Target, an archaeal addiction module toxin of the RelE/StbE family: MSRPLDSVRREYASTTEFERQFKKLTKKDRALRDRLLRKINQILSDPEIGEPKSHALRHIRGSHVDPYVIVYVFNGNTITFIYVDHHDATYKKAPYILAKYRL

Starting nanobody, numbered sequentially along the chain: DVQLVESGGGLVQAGGSLRLSCAASGFSLVLSEVYWGRQAPGKGREWVSGISGPGGDTAYAKSVKGRFTISRDNAKNTLYLQMNNLKPEDTALYYCARYDVSSRSLAYWGQGTQVTVSS

In silico complex, binder last:
Amino acid sequence: MSRPLDSVRREYASTTEFERQFKKLTKKDRALRDRLLRKINQILSDPEIGEPKSHALRHIRGSHVDPYVIVYVFNGNTITFIYVDHHDATYKKAPYILAKYRL
Amino acid sequence: DVQLVESGGGLVQAGGSLRLSCAASGFSLVLSEVYWGRQAPGKGREWVSGISGPGGDTAYAKSVKGRFTISRDNAKNTLYLQMNNLKPEDTALYYCARYDVSSRSLAYWGQGTQVTVSS
């Protein structure tokens, strides 16, 4: 059975860590949920809006939703959302998540 | 734990309407690609409708386009299928499913809810 949404948009995924953090951060904060969802939609439409990080993390991009940052990777046709937290926490954790999923 | 539970099926006369619900737990519906599918007696499973991501892009099988509407309530983490102008050929077990990117398949299926359309 072919996937009916396959022909209309870019493929995307999220890590378990991203989904857990999204739920935690937005549980009691509808305004933040809306802001995060808006940024996620922007990334899905134009994945190059996130700032590339150092040479060691060149495939990682970060996009800010103050005071948080969303970190994702973009490999041609697929966007993978890695983690979301405050700036320092996100960039400390992102390399371990990338290694876990071989990204 | 990922779980999908369908409800809202029943017996309805042709031309009537029904609204199905799919309660999702263990994942964020708004971040997922999810589908309604159905299986009629003695036939294979077929897709009915899908909705994807925060953008809410939708797709419909030709046989239901214009009659069925997929939607979701992100606060309740619940997926819906509004079925209007029902026909006897819509009689089937209806189920929701989640697309899994790692396996590139529709993984995680609910047990389904029966819809029976009498003429």

All structures and binding effects described here were predicted by computation, and none was measured.

## Candidate 1: E33Q

The CDR1 swap E33Q was expected to enhance affinity, and this candidate became the incumbent. The starting nanobody had no reliable pose, whereas Q33 hydrogen-bonded to the backbone of target R10 and Y12 and lay against E11 and Y12. Unlike glutamate, glutamine can donate hydrogen bonds, and it may also have avoided repulsion from target E11.

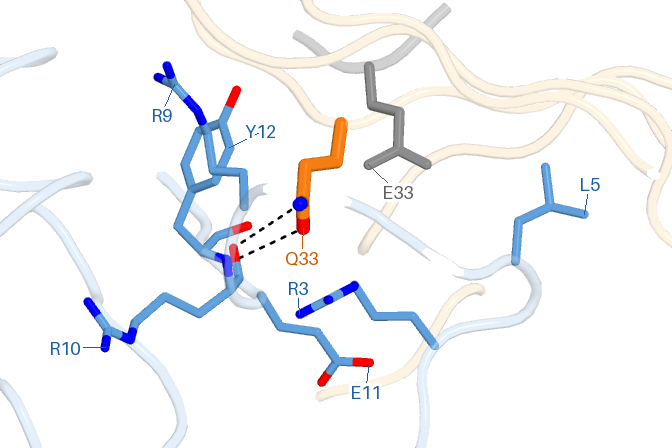
E33Q, with the old side chain in gray, the new one in orange and target residues, including R10, E11 and Y12, in blue. Throughout, dashed lines are the polar contacts of just the one model drawn; the text counts only contacts that most of the models share.

## Candidate 2: P54T and D57Y

Pairing P54T with D57Y in CDR2 had a strongly negative predicted effect. In the incumbent, P54 rested on target helix residues L37, I40 and N41, and D57 formed a salt bridge with target R9. The candidate could not be placed reliably, and neither swap could be blamed alone.

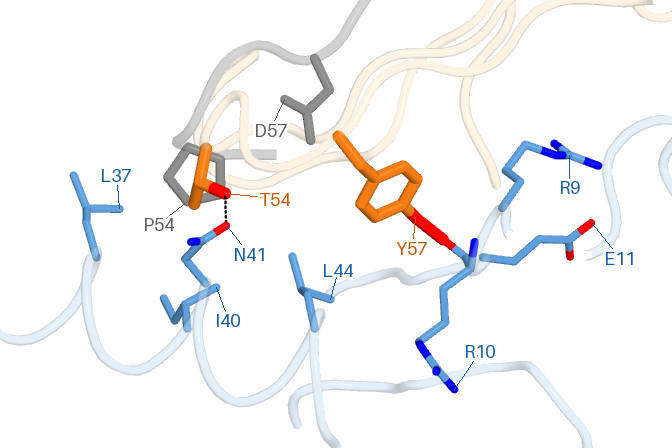
P54T and D57Y beside target R9, L37, I40 and N41.

## Candidate 3: S52V

S52V in CDR2 was expected to reduce affinity sharply. The serine had touched target Y12, while the valine variant had no credible pose. Branching close to the backbone may have been hard to accommodate here.

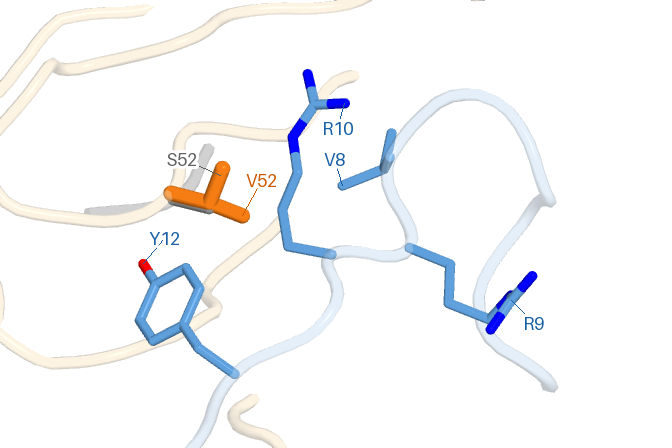
S52V near target R9, R10 and Y12.

## Candidate 4: Y99S

Predicted affinity was essentially unchanged by Y99S in CDR3, and the swap was not retained. Tyrosine had contacted target A13, whereas serine only grazed R3 and Y12. Binder R98 lost a salt bridge to target E19, and binder L106 left target P4. New contacts from binder R104 to target T78 and T80 may have compensated.

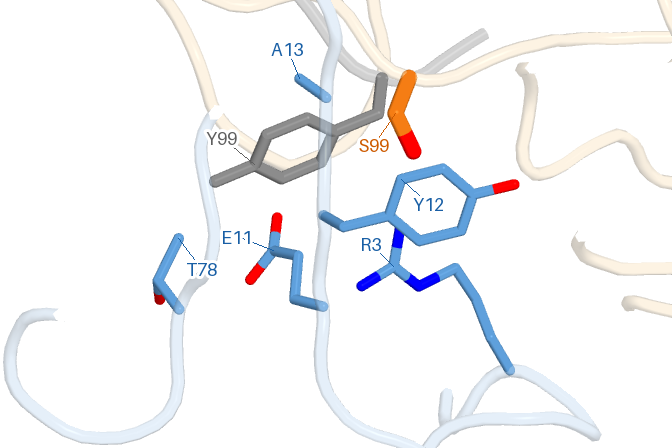
Y99S with target R3, Y12 and A13.

## Candidate 5: P54N

The predicted effect of P54N was strongly negative. Proline's packing against target L37, I40 and N41 gave way to an unresolved binding mode. A polar, more flexible residue probably suited this largely hydrophobic patch poorly.

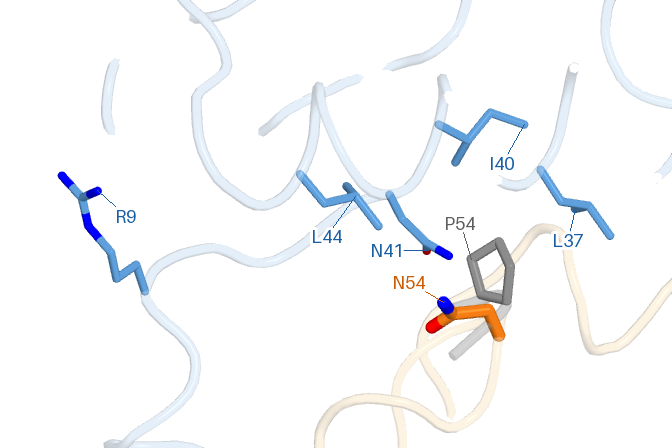
P54N facing target L37, I40 and N41.

## Candidate 6: Q33I and P54L

Together, Q33I and P54L were expected to reduce affinity greatly, and no dependable pose emerged. Isoleucine could not reproduce glutamine's hydrogen bonds to the backbone of target R10 and Y12, and leucine replaced the rigid ring beside target L37 and I40. Either loss could have mattered.

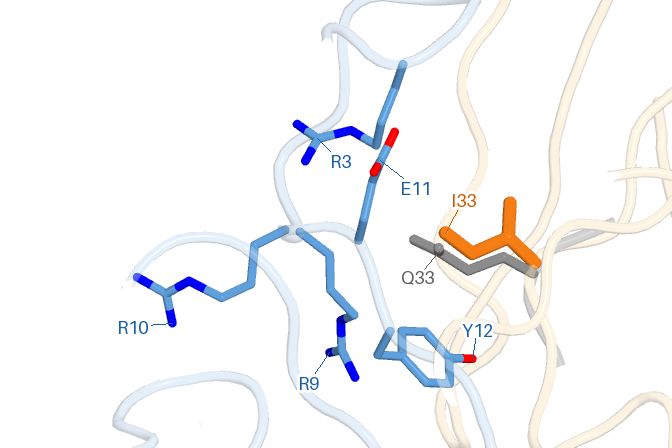
Q33I laid onto the earlier design's pose, near target R10, E11 and Y12.

## Candidate 7: G53F and P54T

A large negative effect was predicted for the adjacent CDR2 swaps G53F and P54T. The backbone of G53 had hydrogen-bonded to target Y12, next to proline's helix contact, but the candidate had no settled pose. Crowding or a reshaped loop was plausible, although neither swap was isolated.

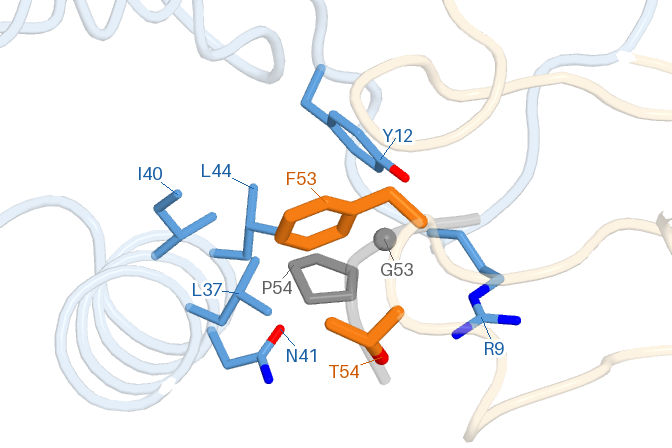
G53F and P54T among target Y12, L37, I40 and N41.

## Candidate 8: S32Y and S52Y

S32Y and S52Y had a positive predicted effect, and both were carried forward. In CDR1, Y32 kept serine's backbone hydrogen bond to target Y12, added packing against S14 and E19, and hydrogen-bonded to E19. In CDR2, Y52 extended beyond target Y12 to R9, R10 and L44 and bonded to the R10 backbone. Binder S28 and L31 also gained hydrogen bonds to target E19 and S14, respectively.

The broader coverage apparently outweighed the loss of binder Q33's bond to target R10, D57's salt bridge to target R9 and W47's contact with target L5. The tyrosines' separate contributions remained unknown.

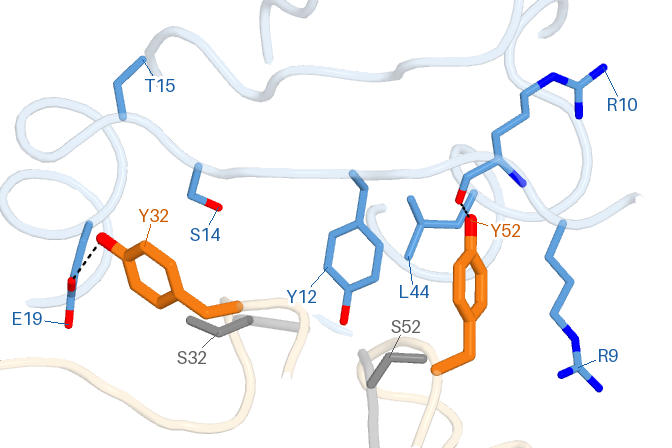
S32Y and S52Y with target R9, R10, Y12, S14, E19 and L44.

## Candidate 9: Y52L and V101Y

Combining Y52L with V101Y was expected to reduce affinity severely, and the complex became uncertain. Leucine lacked the hydroxyl available for bonding to target R10. In CDR3, tyrosine may have been too large for the space valine occupied against target A13, T80 and Y101.

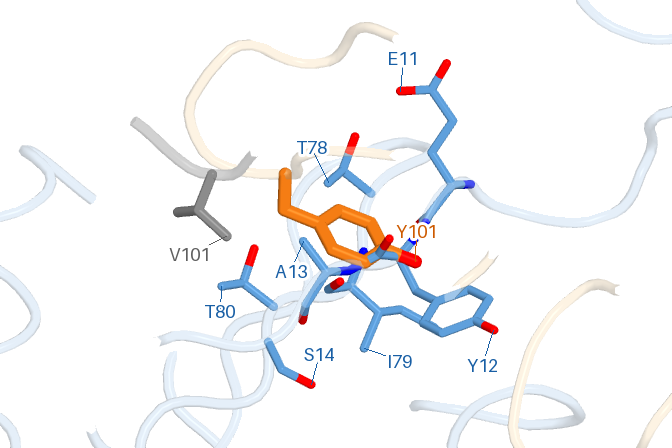
V101Y superimposed on the earlier design's pose, beside target A13, T78 and T80.

## Candidate 10: F27K and G55M

For F27K with G55M, the predicted effect was negative. F27 had scarcely reached target E19, while K27 contacted it and hydrogen-bonded to T16. M55 lay against target L37, R38 and N41 but lacked glycine's backbone bond to N41. Binder Y32 also shifted from target E19 toward A13 and S14. The added contacts apparently did not repay these losses.

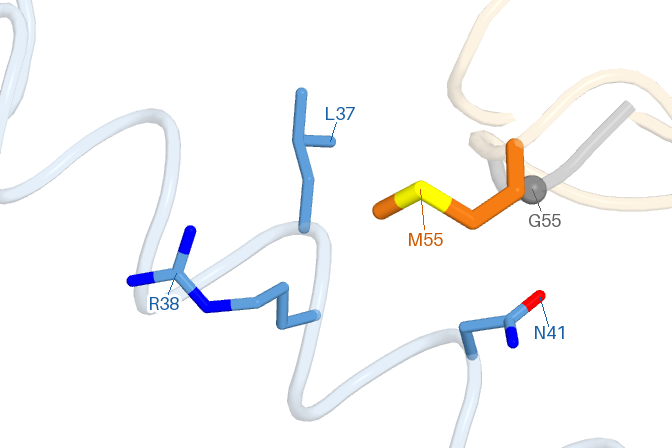
G55M beside target L37, R38 and N41.

## Candidate 11: P54G

P54G was expected to reduce affinity. Glycine made a backbone hydrogen bond to target N41 but gave up proline's packing against L37, I40 and N41, and binder Y95 lost touch with target M1. As with asparagine, the result suggested that proline's nonpolar surface or rigidity was valuable.

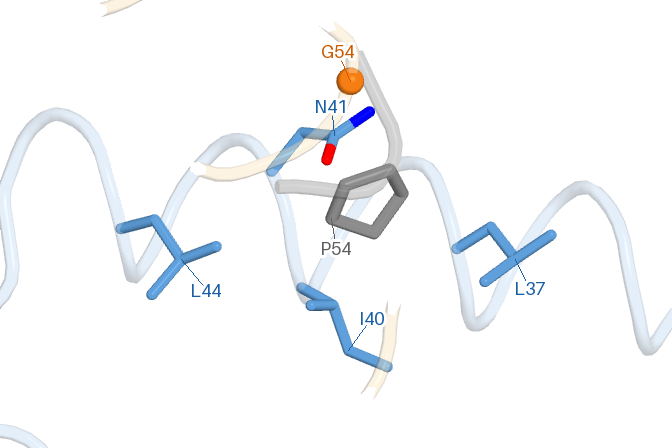
P54G opposite target L37, I40, N41 and L44.

## Candidate 12: S28I

The CDR1 swap S28I was expected to enhance affinity and entered the incumbent. Isoleucine kept the backbone hydrogen bond to target E19 and traded serine's side-chain bond for packing against E19 and K23. The aliphatic stretches of these charged helix residues probably welcomed a hydrophobic neighbor. Binder V30 also gained a backbone bond to target Y12.

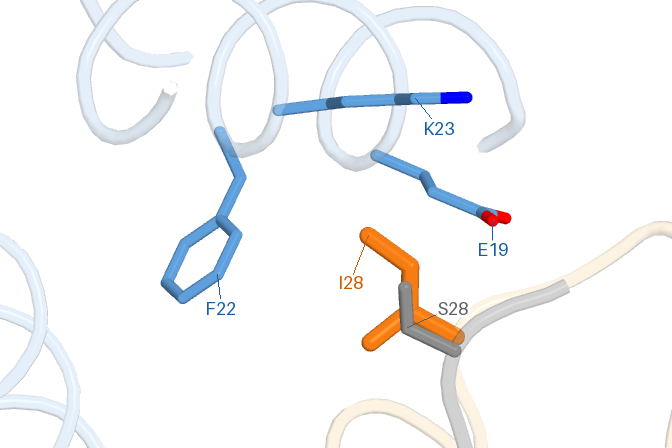
S28I alongside target E19, F22 and K23.

## Candidate 13: G55T and S102L

The predicted effect of G55T with S102L was strongly negative. T55 retained the backbone bond to target N41 and added contact with N41 and L44. L102 met target A13 and Y101, where serine had only brushed Y101. However, binder V30 and L31 lost backbone bonds to target Y12 and S14, and binder Y32 left S14. A looser hold on this strand may have outweighed the gains, which included contacts with target R3.

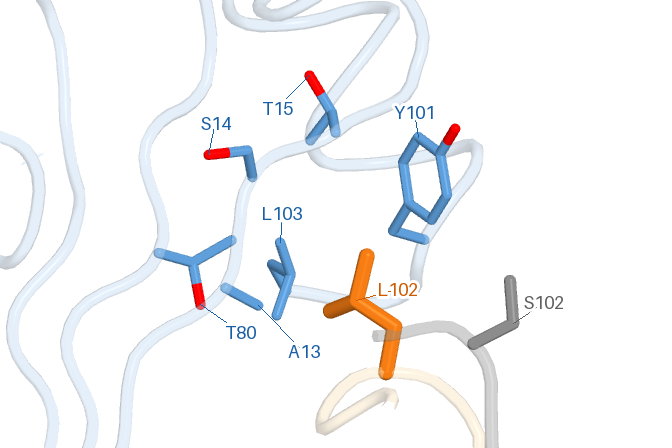
S102L near target A13, T80 and Y101.

## Candidate 14: L31P and G55V

L31P and G55V were expected to reduce affinity substantially, and no convincing pose remained. L31 had hydrogen-bonded through its backbone to target S14 and nestled against F18, E19 and F22. Proline, which lacks an amide hydrogen, may have disrupted that arrangement, while valine may have strained the loop beside target N41.

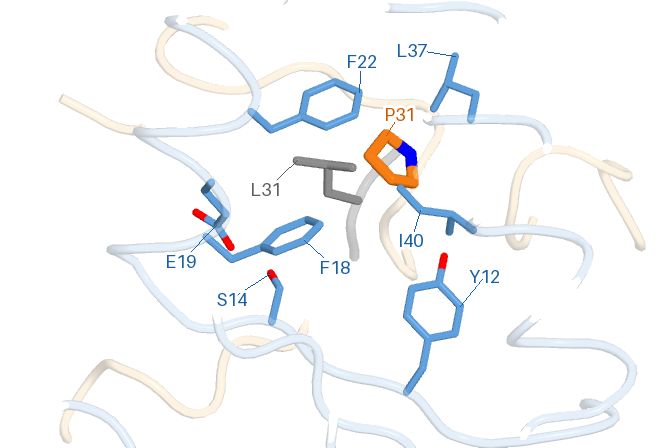
L31P with target S14, F18, E19 and F22.

## Candidate 15: Q33D and Y99I

Q33D with Y99I produced a large negative predicted effect and left the binding mode undefined. Aspartate could not donate a side-chain hydrogen bond to the target Y12 backbone, and it restored the negative charge removed by E33Q. Isoleucine replaced a ring that had touched target E11 and A13. The earlier tolerance of Y99S pointed tentatively to Q33D.

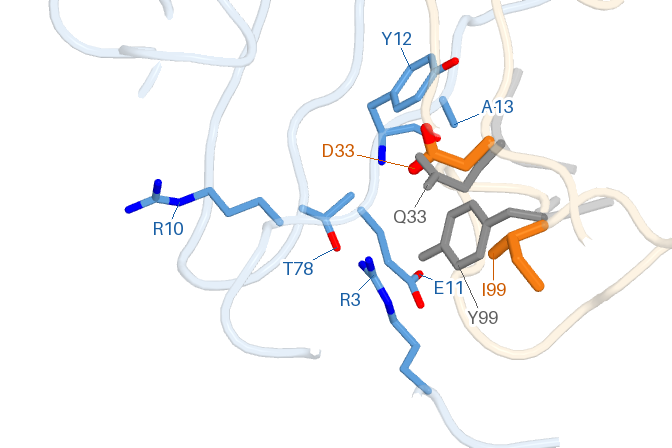
Q33D and Y99I laid onto the earlier design's pose, near target E11, Y12 and A13.

## Candidate 16: Y32K and Y52R

Affinity was expected to fall steeply with Y32K and Y52R. The tyrosines had covered target S14 and E19 and the patch spanning R9, R10, Y12 and L44, but their replacements yielded no reliable pose. Flexible cations probably substituted poorly for rings, and binder R52 may have been repelled by the target arginines.

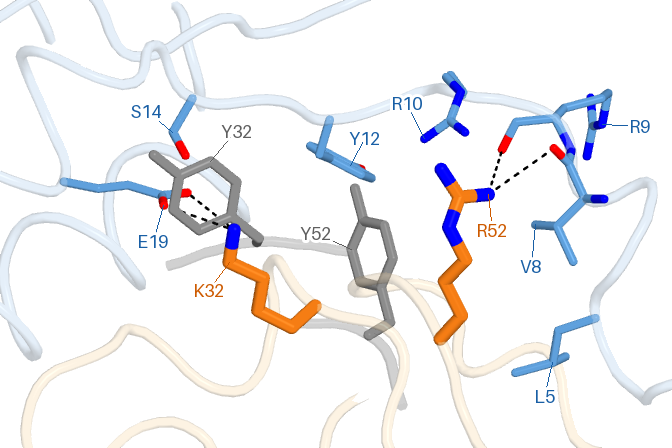
Y32K and Y52R with target R9, R10, Y12, S14 and E19.

## Candidate 17: L31M and G55S

The predicted effect of L31M with G55S was strongly negative. M31 kept contact with target F18 but exchanged E19 and F22 for I40 and F81, and its backbone bond moved from S14 to Y12. S55 lost glycine's bond to target N41, and binder V30 and Q33 lost theirs to target Y12. Despite new contacts from binder P54 and Y99, CDR1 appeared to have slipped into a poorer alignment.

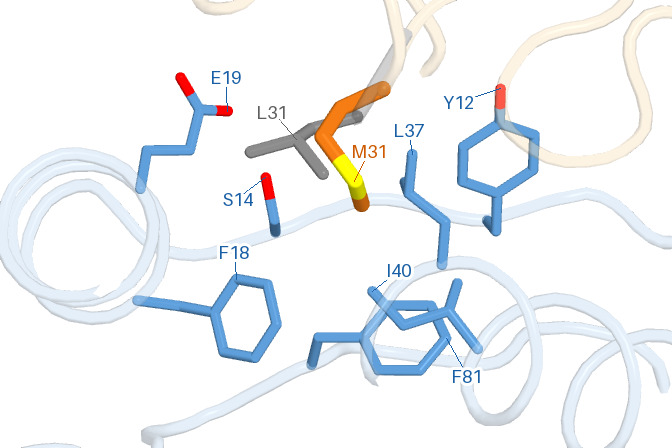
L31M among target Y12, S14, F18, I40 and F81.

## Candidate 18: L106Y

L106Y in CDR3 was expected to enhance affinity and was kept. Leucine had made only glancing contact with target M1, whereas tyrosine rested against strand residue E11. Its longer reach plausibly explained the gain, even though binder V30 lost its backbone bond to target Y12.

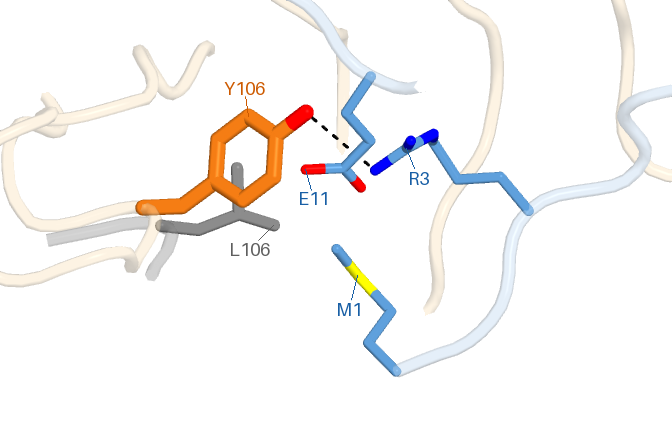
L106Y near target M1, R3 and E11.

## Final design and target preferences

Candidate 18 was the best design overall, carrying S28I, S32Y, E33Q, S52Y and L106Y. Its interface was confidently modelled, and its predicted affinity far exceeded that of the starting nanobody.

Final sequence: DVQLVESGGGLVQAGGSLRLSCAASGFILVLYQVYWGRQAPGKGREWVSGIYGPGGDTAYAKSVKGRFTISRDNAKNTLYLQMNNLKPEDTALYYCARYDVSSRSYAYWGQGTQVTVSS

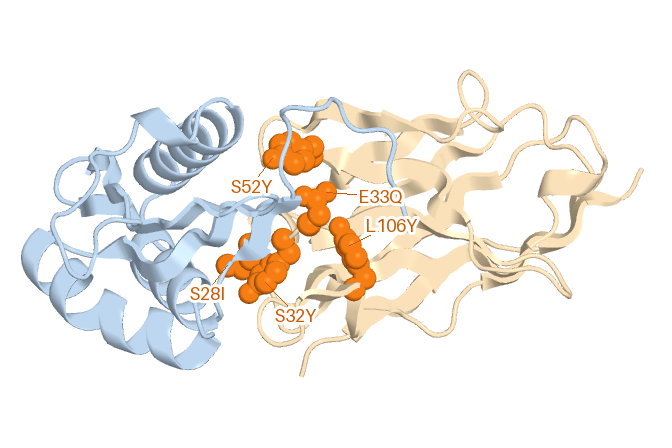
The final complex, with the target in pale blue, the binder in pale orange and side chains that differ from the start as orange spheres.

The predictions favored a binder that hydrogen-bonded to the target strand at Y12 and S14, through the backbones of binder L31, Y32 and G53, while covering the nearby helices. In CDR1, this meant hydrophobic I28 and L31 against target F18, E19, F22 and K23, and a neutral amide at binder position 33. Tyrosines at binder positions 32 and 52, introduced together, supplied both packing and hydrogen bonds. In CDR2, proline was preferred at 54 against target L37, I40 and N41. Its flanking glycines appeared worth keeping, although they were only ever replaced alongside other swaps. CDR3 tolerated serine at 99 and benefited from tyrosine at 106.

The predictions disfavored acidic residues at binder position 33, valine at 52, replacement of P54 and exchange of the tyrosine pair for cations. They also argued against added contacts that came at the cost of CDR1's hold on target S14 and E19.